Q: How does this starting antibody Fv sit on its target, adenosylmethionine decarboxylase from an Acidobacteriota bacterium?

Target: MAVGKHIAPLRQSARSGQTRRHVLIDAWGSPAERLDDAEGIRALLERVVNVLGATLLDLSLRRFSPQGVTAVAMLAESHLAVHTWPELNYFAADLFYCGAGDSEKAMQLLVEELGAVEVRQHDVARGYDQRPAPVEAPAPSGGTQ

Starting design: VH: QVQLVQSGAEVKKPGASVKVSCKASGYTFTKYNISWVRQAPGQGLEWMGVITSYGETAYAQKLQGRVTMTTDTSTSTAYMELRSLRSDDTAVYYCARRYKLKMDVWGQGTTVTVSS VL: DIQMTQSPSSLSASVGDRVTITCRASEDIGSFLSWYQQKPGKAPKLLIYAADDLQTGVPSRFSGSGSGTDFTLTISSLQPEDFATYYCQQLAIGGTFGQGTKLEIK

Modelled complex:
């Protein structure tokens, strides 16, 4: 990749302090051929990012021998990652996202298109506002921790 | 026209087994999963299990060990066998096509009556 | 198994009323929830899937909302053909149904 992508996008300052969601998924029962289709997975992740309304900065994908795919979409202040095990009909995914888009619909699209039959989801609140209450008042610069 | 047609009503004695068939037409059978649901008289819907197009199954915990779900792709037919029948297995048994994570097409139901 | 608790178990309403039925899951199921209508002697009919997606051919007076553990089915203006029993179903792990809500004419 030459010159066009070396400039980091400006960070959005709106929604400072907004809680971020970290959605973790285990999915079972996916057809092996879908889980080993690297170009299909690439196209699917681009669609998922579009449903989120997120800005895709980069998408890295690696095929494994004899099978399996790992893909990571770098999003503005976010990420979406997928790891597949075709031999187990299983994949794991995680979305760290705080934008206005519908993260539930985005993850639904991923699960449906990879053909999973069972899905376990965990949803974890993340962000600066999740800092535990201190025993005493924090120092003026303590908000950086 | 997508259709699931089930086998006819069955009357069984306690301790017997029943095998209900579900013949699919109007779609590519091997691209969809089949789920089974039952409904006892006057009661709600009870999920029994699912079988994938490649033979993997997941069963309701209370039925584990008594139920077997299979498919025959050459005839586009799914089967559900329930063993060691009891009177509380009396119900209407439905098959339903499962596409991704929805059950959109249902069979007409098969009444199974278990009585001594 | 994930338990689904549906509320109310029955209700009476008049044609034209707005009705709301709720469903609560014992654990986070994301958006993997469906709503069904069932009339006596008939197989269930899918209304809503994925919490809020309307199934093809279902009237727009039906709508769904929610995610995680709390979900709602709404009928915005009740019609005579809507008197039936309604079920929610989770499709995350297994396929557990709620116990049903019987909607009767007042």
């Amino acid at each position: 990749m030459a010159v066009g992508k070396h400039i980091a996008p400006l960070r959005q300052s709106a929604r400072s302090g907004q809680t971020r969601r970290h959605v973790l998924i285990d999915a079972w029962g996916s057809p092996a051929e879908r889980l080993d289709d690297a170009e299909g997975i690439r196209a699917l992740l681009e669609r998922v990012v579009n449903v989120l309304g997120a800005t895709l900065l980069d998408l890295s994908l690696r095929r494994f021998s004899p099978q399996g795919v790992t893909a990571v979409a770098m999003l503005a202040e976010s990420h979406l990652a997928v790891h597949t095990w075709p031999e187990l009909n299983y994949f794991a995914a995680d979305l760290f996202y705080c934008g206005a888009g519908d993260s539930e619909k985005a993850m639904q699209l991923l699960v449906e298109e990879l053909g999973a039959v069972e899905v376990r989801q965990h949803d974890v609140a993340r962000g600066y506002d999740q800092r535990p209450a201190p025993v005493e008042a924090p120092a003026p610069s303590g908000g950086t921790q | 026209q997508v259709q699931l047609v089930q086998s006819g009503a069955e009357v069984k004695k306690p301790g017997a087994s029943v095998k209900v068939s579900c013949k699919a037409s109007g779609y590519t059978f091997t691209k969809y999963n089949i789920s089974w649901v039952r409904q006892a008289p006057g009661q709600g819907l009870e999920w029994m299990g699912v079988i994938t197009s490649y033979g993997e199954t997941a069963y309701a915990q209370k039925l584990q060990g008594r139920v077997t779900m299979t498919t025959d792709t050459s005839t586009s037919t799914a089967y559900m066998e329930l063993r060691s029948l009891r009177s509380d297995d009396t119900a209407v048994y439905y098959c339903a096509r499962r596409y991704k994570l929805k059950m959109d097409v249902w069979g007409q139901g098969t009444t199974v009556t278990v009585s001594s | 198994d994930i338990q689904m608790t549906q509320s109310p178990s029955s209700l009476s309403a008049s044609v034209g009323d707005r009705v709301t039925i709720t469903c609560r899951a014992s654990e986070d199921i994301g958006s993997f929830l469906s709503w069904y209508q069932q009339k006596p002697g008939k197989a269930p009919k899918l209304l809503i899937y994925a919490a809020d997606d309307l199934q093809t051919g279902v009237p727009s007076r039906f709508s769904g909302s929610g995610s995680g553990t709390d979900f709602t089915l709404t009928i915005s203006s009740l019609q005579p053909e809507d008197f039936a029993t309604y079920y929610c179903q989770q499709l995350a792990i297994g396929g557990t149904f709620g116990q049903g809500t019987k909607l009767e004419i007042k």

A: Both chains gather around the target strand from Val117 to Arg120, with salt bridges to Lys105 and Glu113 on a neighboring helix. Binder residues are marked HC (heavy chain) or LC (light chain), unmarked ones are the target's, and numbering is sequential along each chain. All structures and binding effects here are computed estimates, untested by experiment.

Q: What does LC Asp53Phe do?

A: The aspartate forms a salt bridge with Lys105. Computed binding goes down in the mutant. The phenylalanine cannot be placed reliably, so the cause is uncertain, though a bulky ring may suit this polar spot poorly.

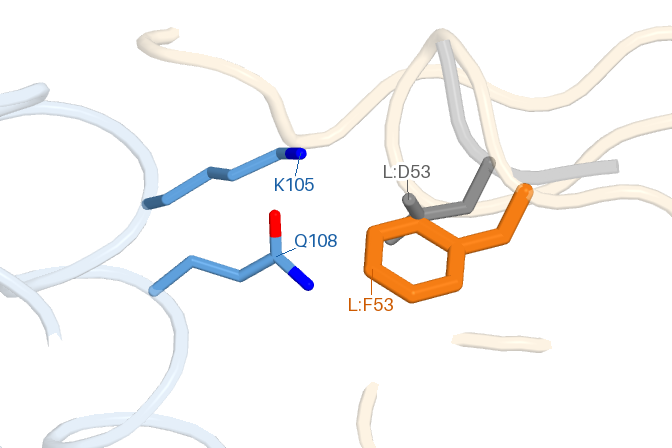
LC Asp53Phe near Lys105 and Gln108, with the old side chain gray, the new one orange and target residues blue. Here and below, any dashes link polar atoms that lie close in one sampled model; a bond that most other predictions lack is treated as absent in the text.

Q: What about LC Asp28His together with LC Ser31Thr?

A: The aspartate lies near the like-charged Asp123, and the serine grazes Glu104 and Gln108. The predicted effect is positive, making this mutant the incumbent. Histidine hydrogen-bonds to Gln121 and Asp123, while threonine meets Glu104 and hydrogen-bonds to Gln108, although HC Leu101 loses Val111. Less repulsion and added polar contacts may both help, but neither mutation can be credited alone.

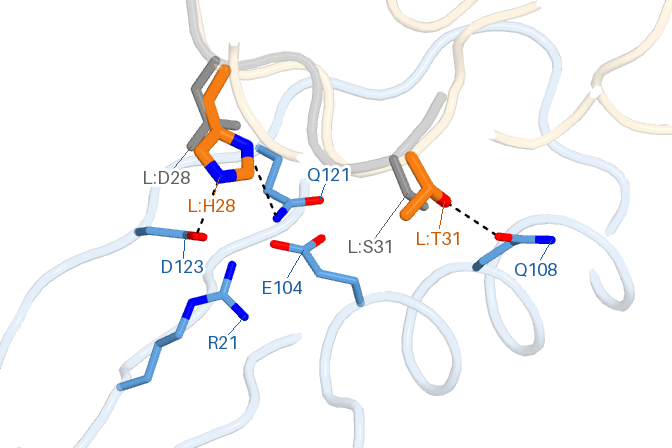
LC Asp28His and LC Ser31Thr with Glu104, Gln108, Gln121 and Asp123.

Q: And HC Leu101Phe?

A: This CDR-H3 leucine rests against Val117. Computed binding goes up, and the mutation is kept. The ring reaches Val111, Glu112, Ala116, Val117 and Val119, probably filling the largely hydrophobic space between helix and strand more completely.

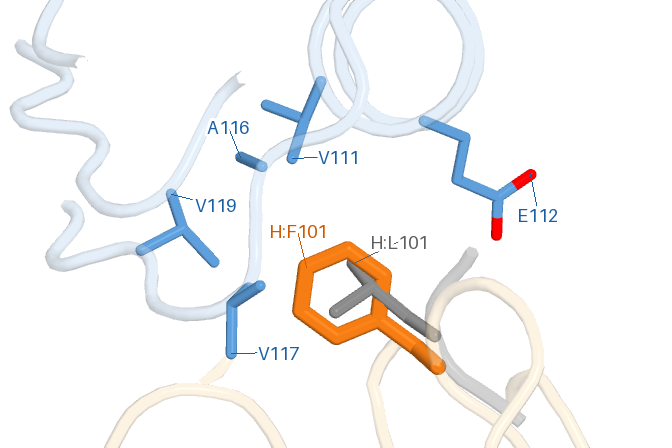
HC Leu101Phe among Val111, Glu112, Ala116, Val117 and Val119.

Q: How does LC Leu91Ile fare?

A: The leucine only brushes Val117. Predicted binding is essentially unchanged, so the incumbent stays. Isoleucine makes the same marginal contact.

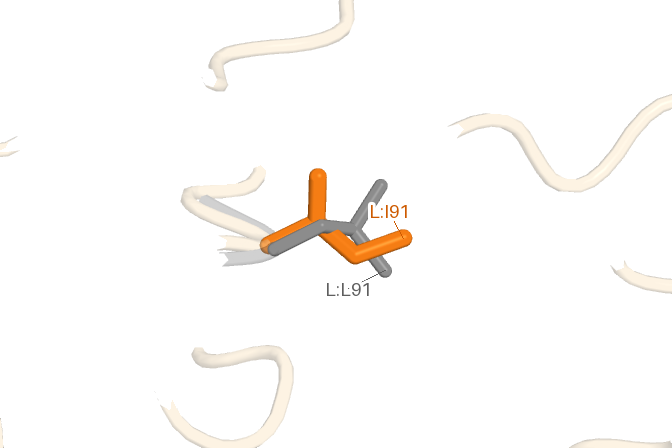
LC Leu91Ile, with no target residue near enough to draw.

Q: What happens with LC Ile93Lys?

A: The isoleucine nestles against Trp28, Glu118, Val119 and Arg120. The predicted effect is strongly negative. Lysine retains only Glu118. Despite hydrogen bonds gained elsewhere, the one from LC Gly94 to Glu118 disappears, as does a salt bridge from LC Glu27 to Arg120. The site likely needs hydrophobic packing, and a positive charge near Arg120 may add to the cost.

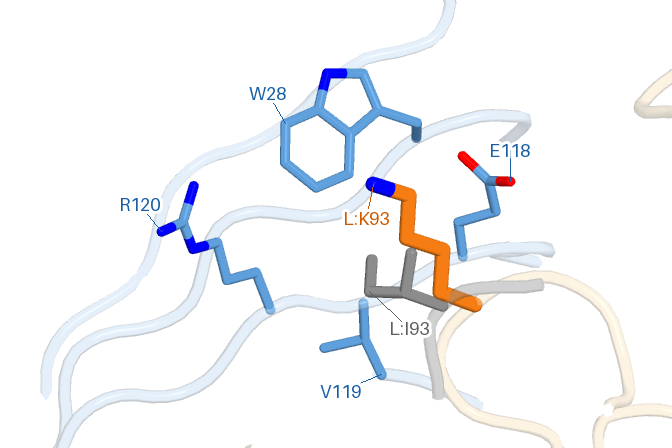
LC Ile93Lys with Trp28, Glu118, Val119 and Arg120.

Q: And HC Ala58Phe?

A: The alanine hardly reaches Glu118. Computed binding goes up, and this becomes the incumbent. Phenylalanine covers Trp28, Gly29, Val117 and Glu118, while HC Tyr54 gains packing against Gly29 and loses its hydrogen bond to Ser30. The ring seems to bury surface that a methyl group leaves open.

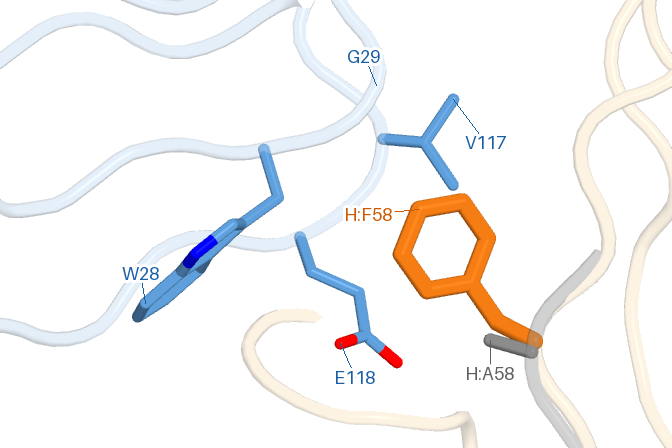
HC Ala58Phe with Trp28, Gly29, Val117 and Glu118.

Q: What does LC Phe32Tyr do?

A: The phenylalanine lies against Gln108, Val111 and Val119. The predicted effect is neutral, and the mutation is not kept. Tyrosine holds Gln108 and Val119 but loses Val111, and its hydroxyl offers no apparent benefit.

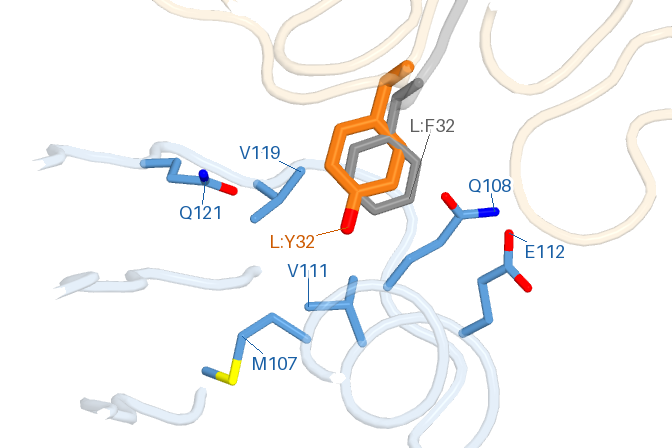
LC Phe32Tyr with nearby residues including Gln108, Val111 and Val119.

Q: What about the reversion LC His28Asp?

A: The histidine touches Gln121 and hydrogen-bonds to Asp123. Computed binding holds about level, and histidine stays. Aspartate again puts a like charge near Asp123, so relieving that repulsion apparently matters little by itself in this incumbent.

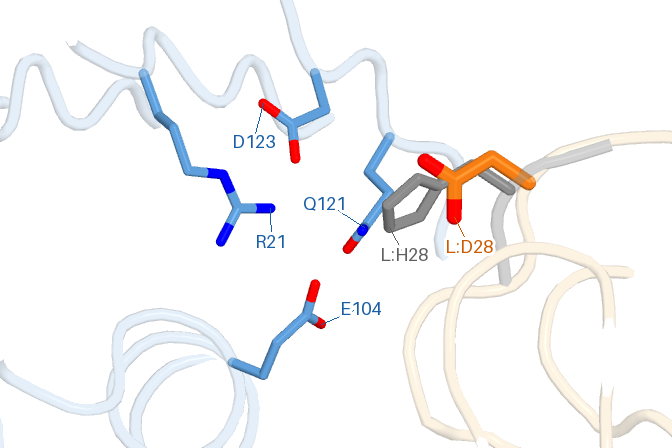
LC His28Asp with Arg21, Glu104, Gln121 and Asp123.

Q: And LC Asp53Ser?

A: The aspartate still pairs with Lys105. Predicted binding scarcely moves, leaving the incumbent in place. Serine makes no lasting contact, so the bridge looks dispensable, perhaps because LC Asp52 also pairs with Lys105. The earlier phenylalanine penalty therefore more likely reflects the ring than the lost charge.

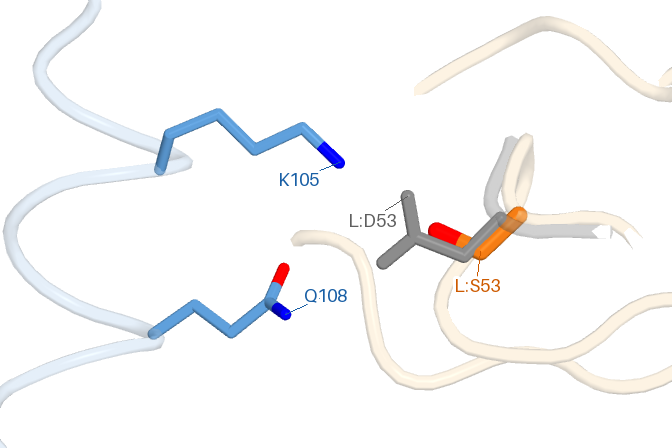
LC Asp53Ser near Lys105 and Gln108.

Q: How does HC Arg98Met compare?

A: The arginine leans on Val117 and hydrogen-bonds to its backbone. Computed binding is about the same, and arginine remains. Methionine keeps the packing without the bond, which suggests that bond contributes little. HC Phe101 also exchanges Glu112 for Glu118, and LC Ile93 loses Trp28.

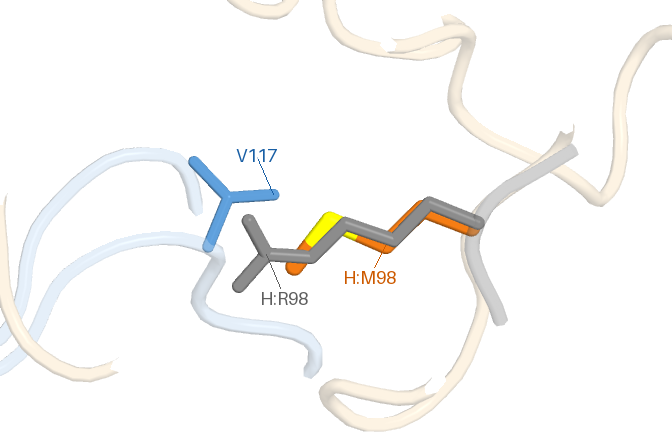
HC Arg98Met beside Val117.

Q: What does LC Leu91Ile do in the current incumbent?

A: The leucine still just skims Val117. Again the predicted effect is neutral, and leucine stays. Isoleucine engages the target no further, probably leaving its different branching irrelevant.

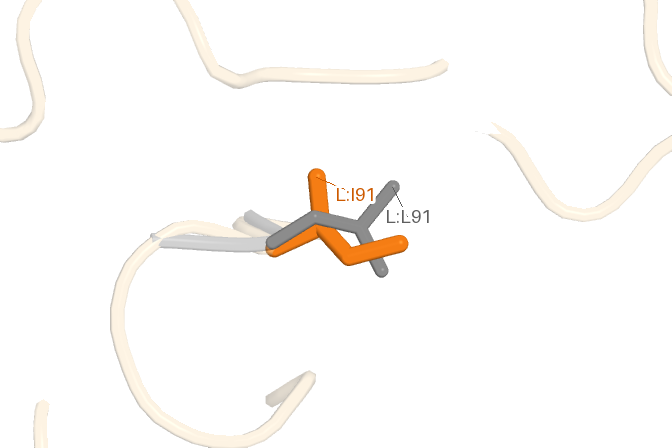
LC Leu91Ile, with no target residue within drawing range.

Q: And HC Arg98Ile?

A: This replaces the arginine that touches and hydrogen-bonds to Val117. Computed binding stays roughly level, so the incumbent stands. Isoleucine has no consistent target contact, and HC Thr52 loses Val117 too. Other residues around that valine may provide enough packing.

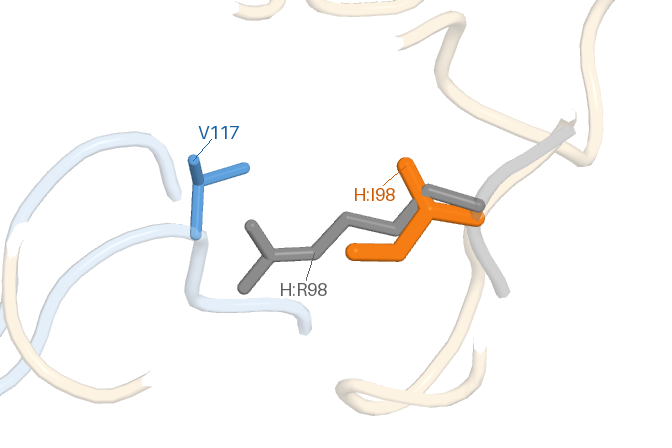
HC Arg98Ile beside Val117.

Q: What about the reversion LC Thr31Ser?

A: The threonine hydrogen-bonds to Gln108. There is little predicted change, and threonine is retained. Serine only grazes Glu104 and Gln108. Either half of the earlier double mutation can thus be undone alone, and the contacts do not settle where its gain comes from.

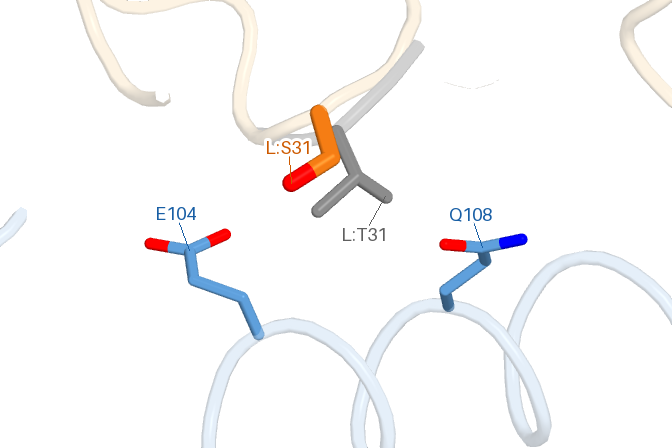
LC Thr31Ser with Glu104 and Gln108.

Q: What happens with HC Phe58Leu?

A: The ring spans Trp28, Gly29, Val117 and Glu118. With leucine, computed binding goes down. It reaches only Glu118, while HC Thr52 loses Val117 and HC Tyr54 loses packing against Gly29 and Asn89. Hydrophobicity alone seems insufficient without the ring's breadth.

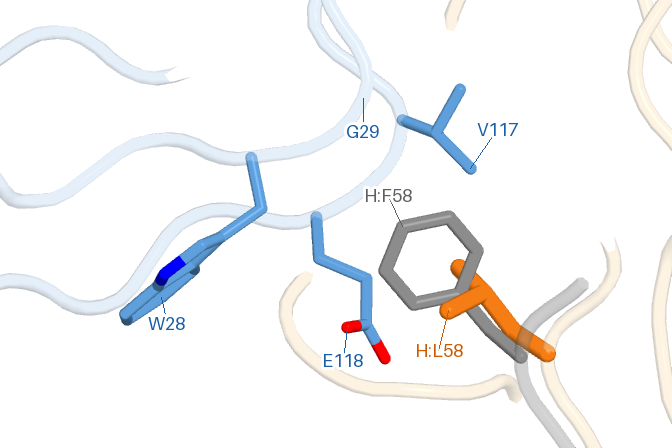
HC Phe58Leu with Trp28, Gly29, Val117 and Glu118.

Q: And HC Glu56Val with HC Phe58Asn?

A: The glutamate lightly touches Gly29 and Asn89, and the phenylalanine covers the patch just described. The predicted effect is negative. Valine finds no stable partner, asparagine touches and hydrogen-bonds to Glu118 alone, and HC Tyr54 loses Asn89. Losing the ring is a plausible cause, given the leucine mutant, but the two mutations are not separated here.

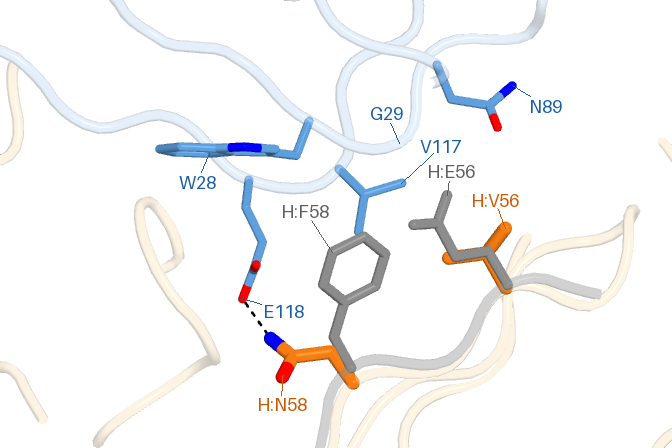
HC Glu56Val and HC Phe58Asn with Trp28, Gly29, Asn89, Val117 and Glu118.

Q: How does LC Glu27Leu fare?

A: The glutamate forms a salt bridge with Arg120. Computed binding is much the same, and the mutation is dropped. Leucine makes no persistent contact. The bridge may be worth little because water competes for both charges.

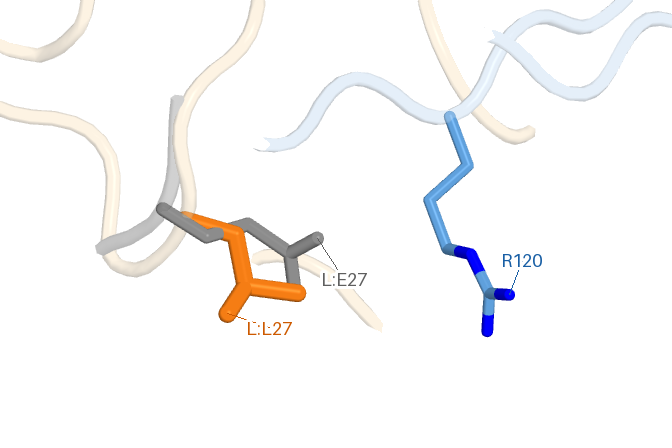
LC Glu27Leu near Arg120.

Q: What about HC Asn33Arg?

A: The asparagine has a glancing contact with Val117. The predicted effect is neutral, so asparagine stays. Arginine rests against Val117 and hydrogen-bonds to the backbone of Gly115 and Ala116, but HC Thr52 loses Val117 and HC Tyr54 loses packing against Gly29 and Ser30. Gains and losses may cancel.

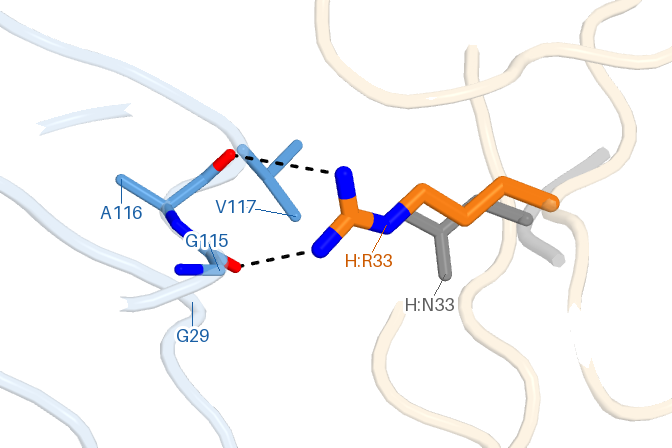
HC Asn33Arg with Gly29, Gly115, Ala116 and Val117.

Q: Which design is best overall?

A: The one carrying LC Asp28His, LC Ser31Thr, HC Leu101Phe and HC Ala58Phe. Its computed binding is far above the starting design's, and its interface is modeled with confidence.

Final design: VH: QVQLVQSGAEVKKPGASVKVSCKASGYTFTKYNISWVRQAPGQGLEWMGVITSYGETFYAQKLQGRVTMTTDTSTSTAYMELRSLRSDDTAVYYCARRYKFKMDVWGQGTTVTVSS VL: DIQMTQSPSSLSASVGDRVTITCRASEHIGTFLSWYQQKPGKAPKLLIYAADDLQTGVPSRFSGSGSGTDFTLTISSLQPEDFATYYCQQLAIGGTFGQGTKLEIK

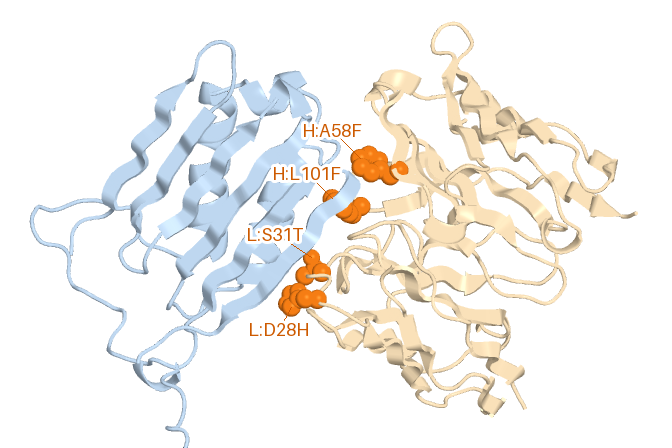
The final complex, with the target pale blue, the binder pale orange and side chains that differ from the start as orange spheres.

Q: What does this target want from a binder?

A: The predictions favor broad hydrophobic packing around the Val117 to Arg120 strand. That means an aromatic ring at HC 101 between strand and helix, another at HC 58 reaching Trp28 and Gly29, and a nonpolar side chain such as isoleucine at LC 93. HC Tyr54 and the backbone hydrogen bonds from LC Ala92 and LC Gly94 also feature in the modeled interface, though no mutant probes them directly.

The polar contacts at LC 27, LC 28, LC 31, LC 53 and HC 98 appear individually dispensable, and extra hydrogen bonds from HC 33 bring no predicted gain. The predictions argue against lysine at LC 93, smaller replacements for the ring at HC 58, and phenylalanine at LC 53.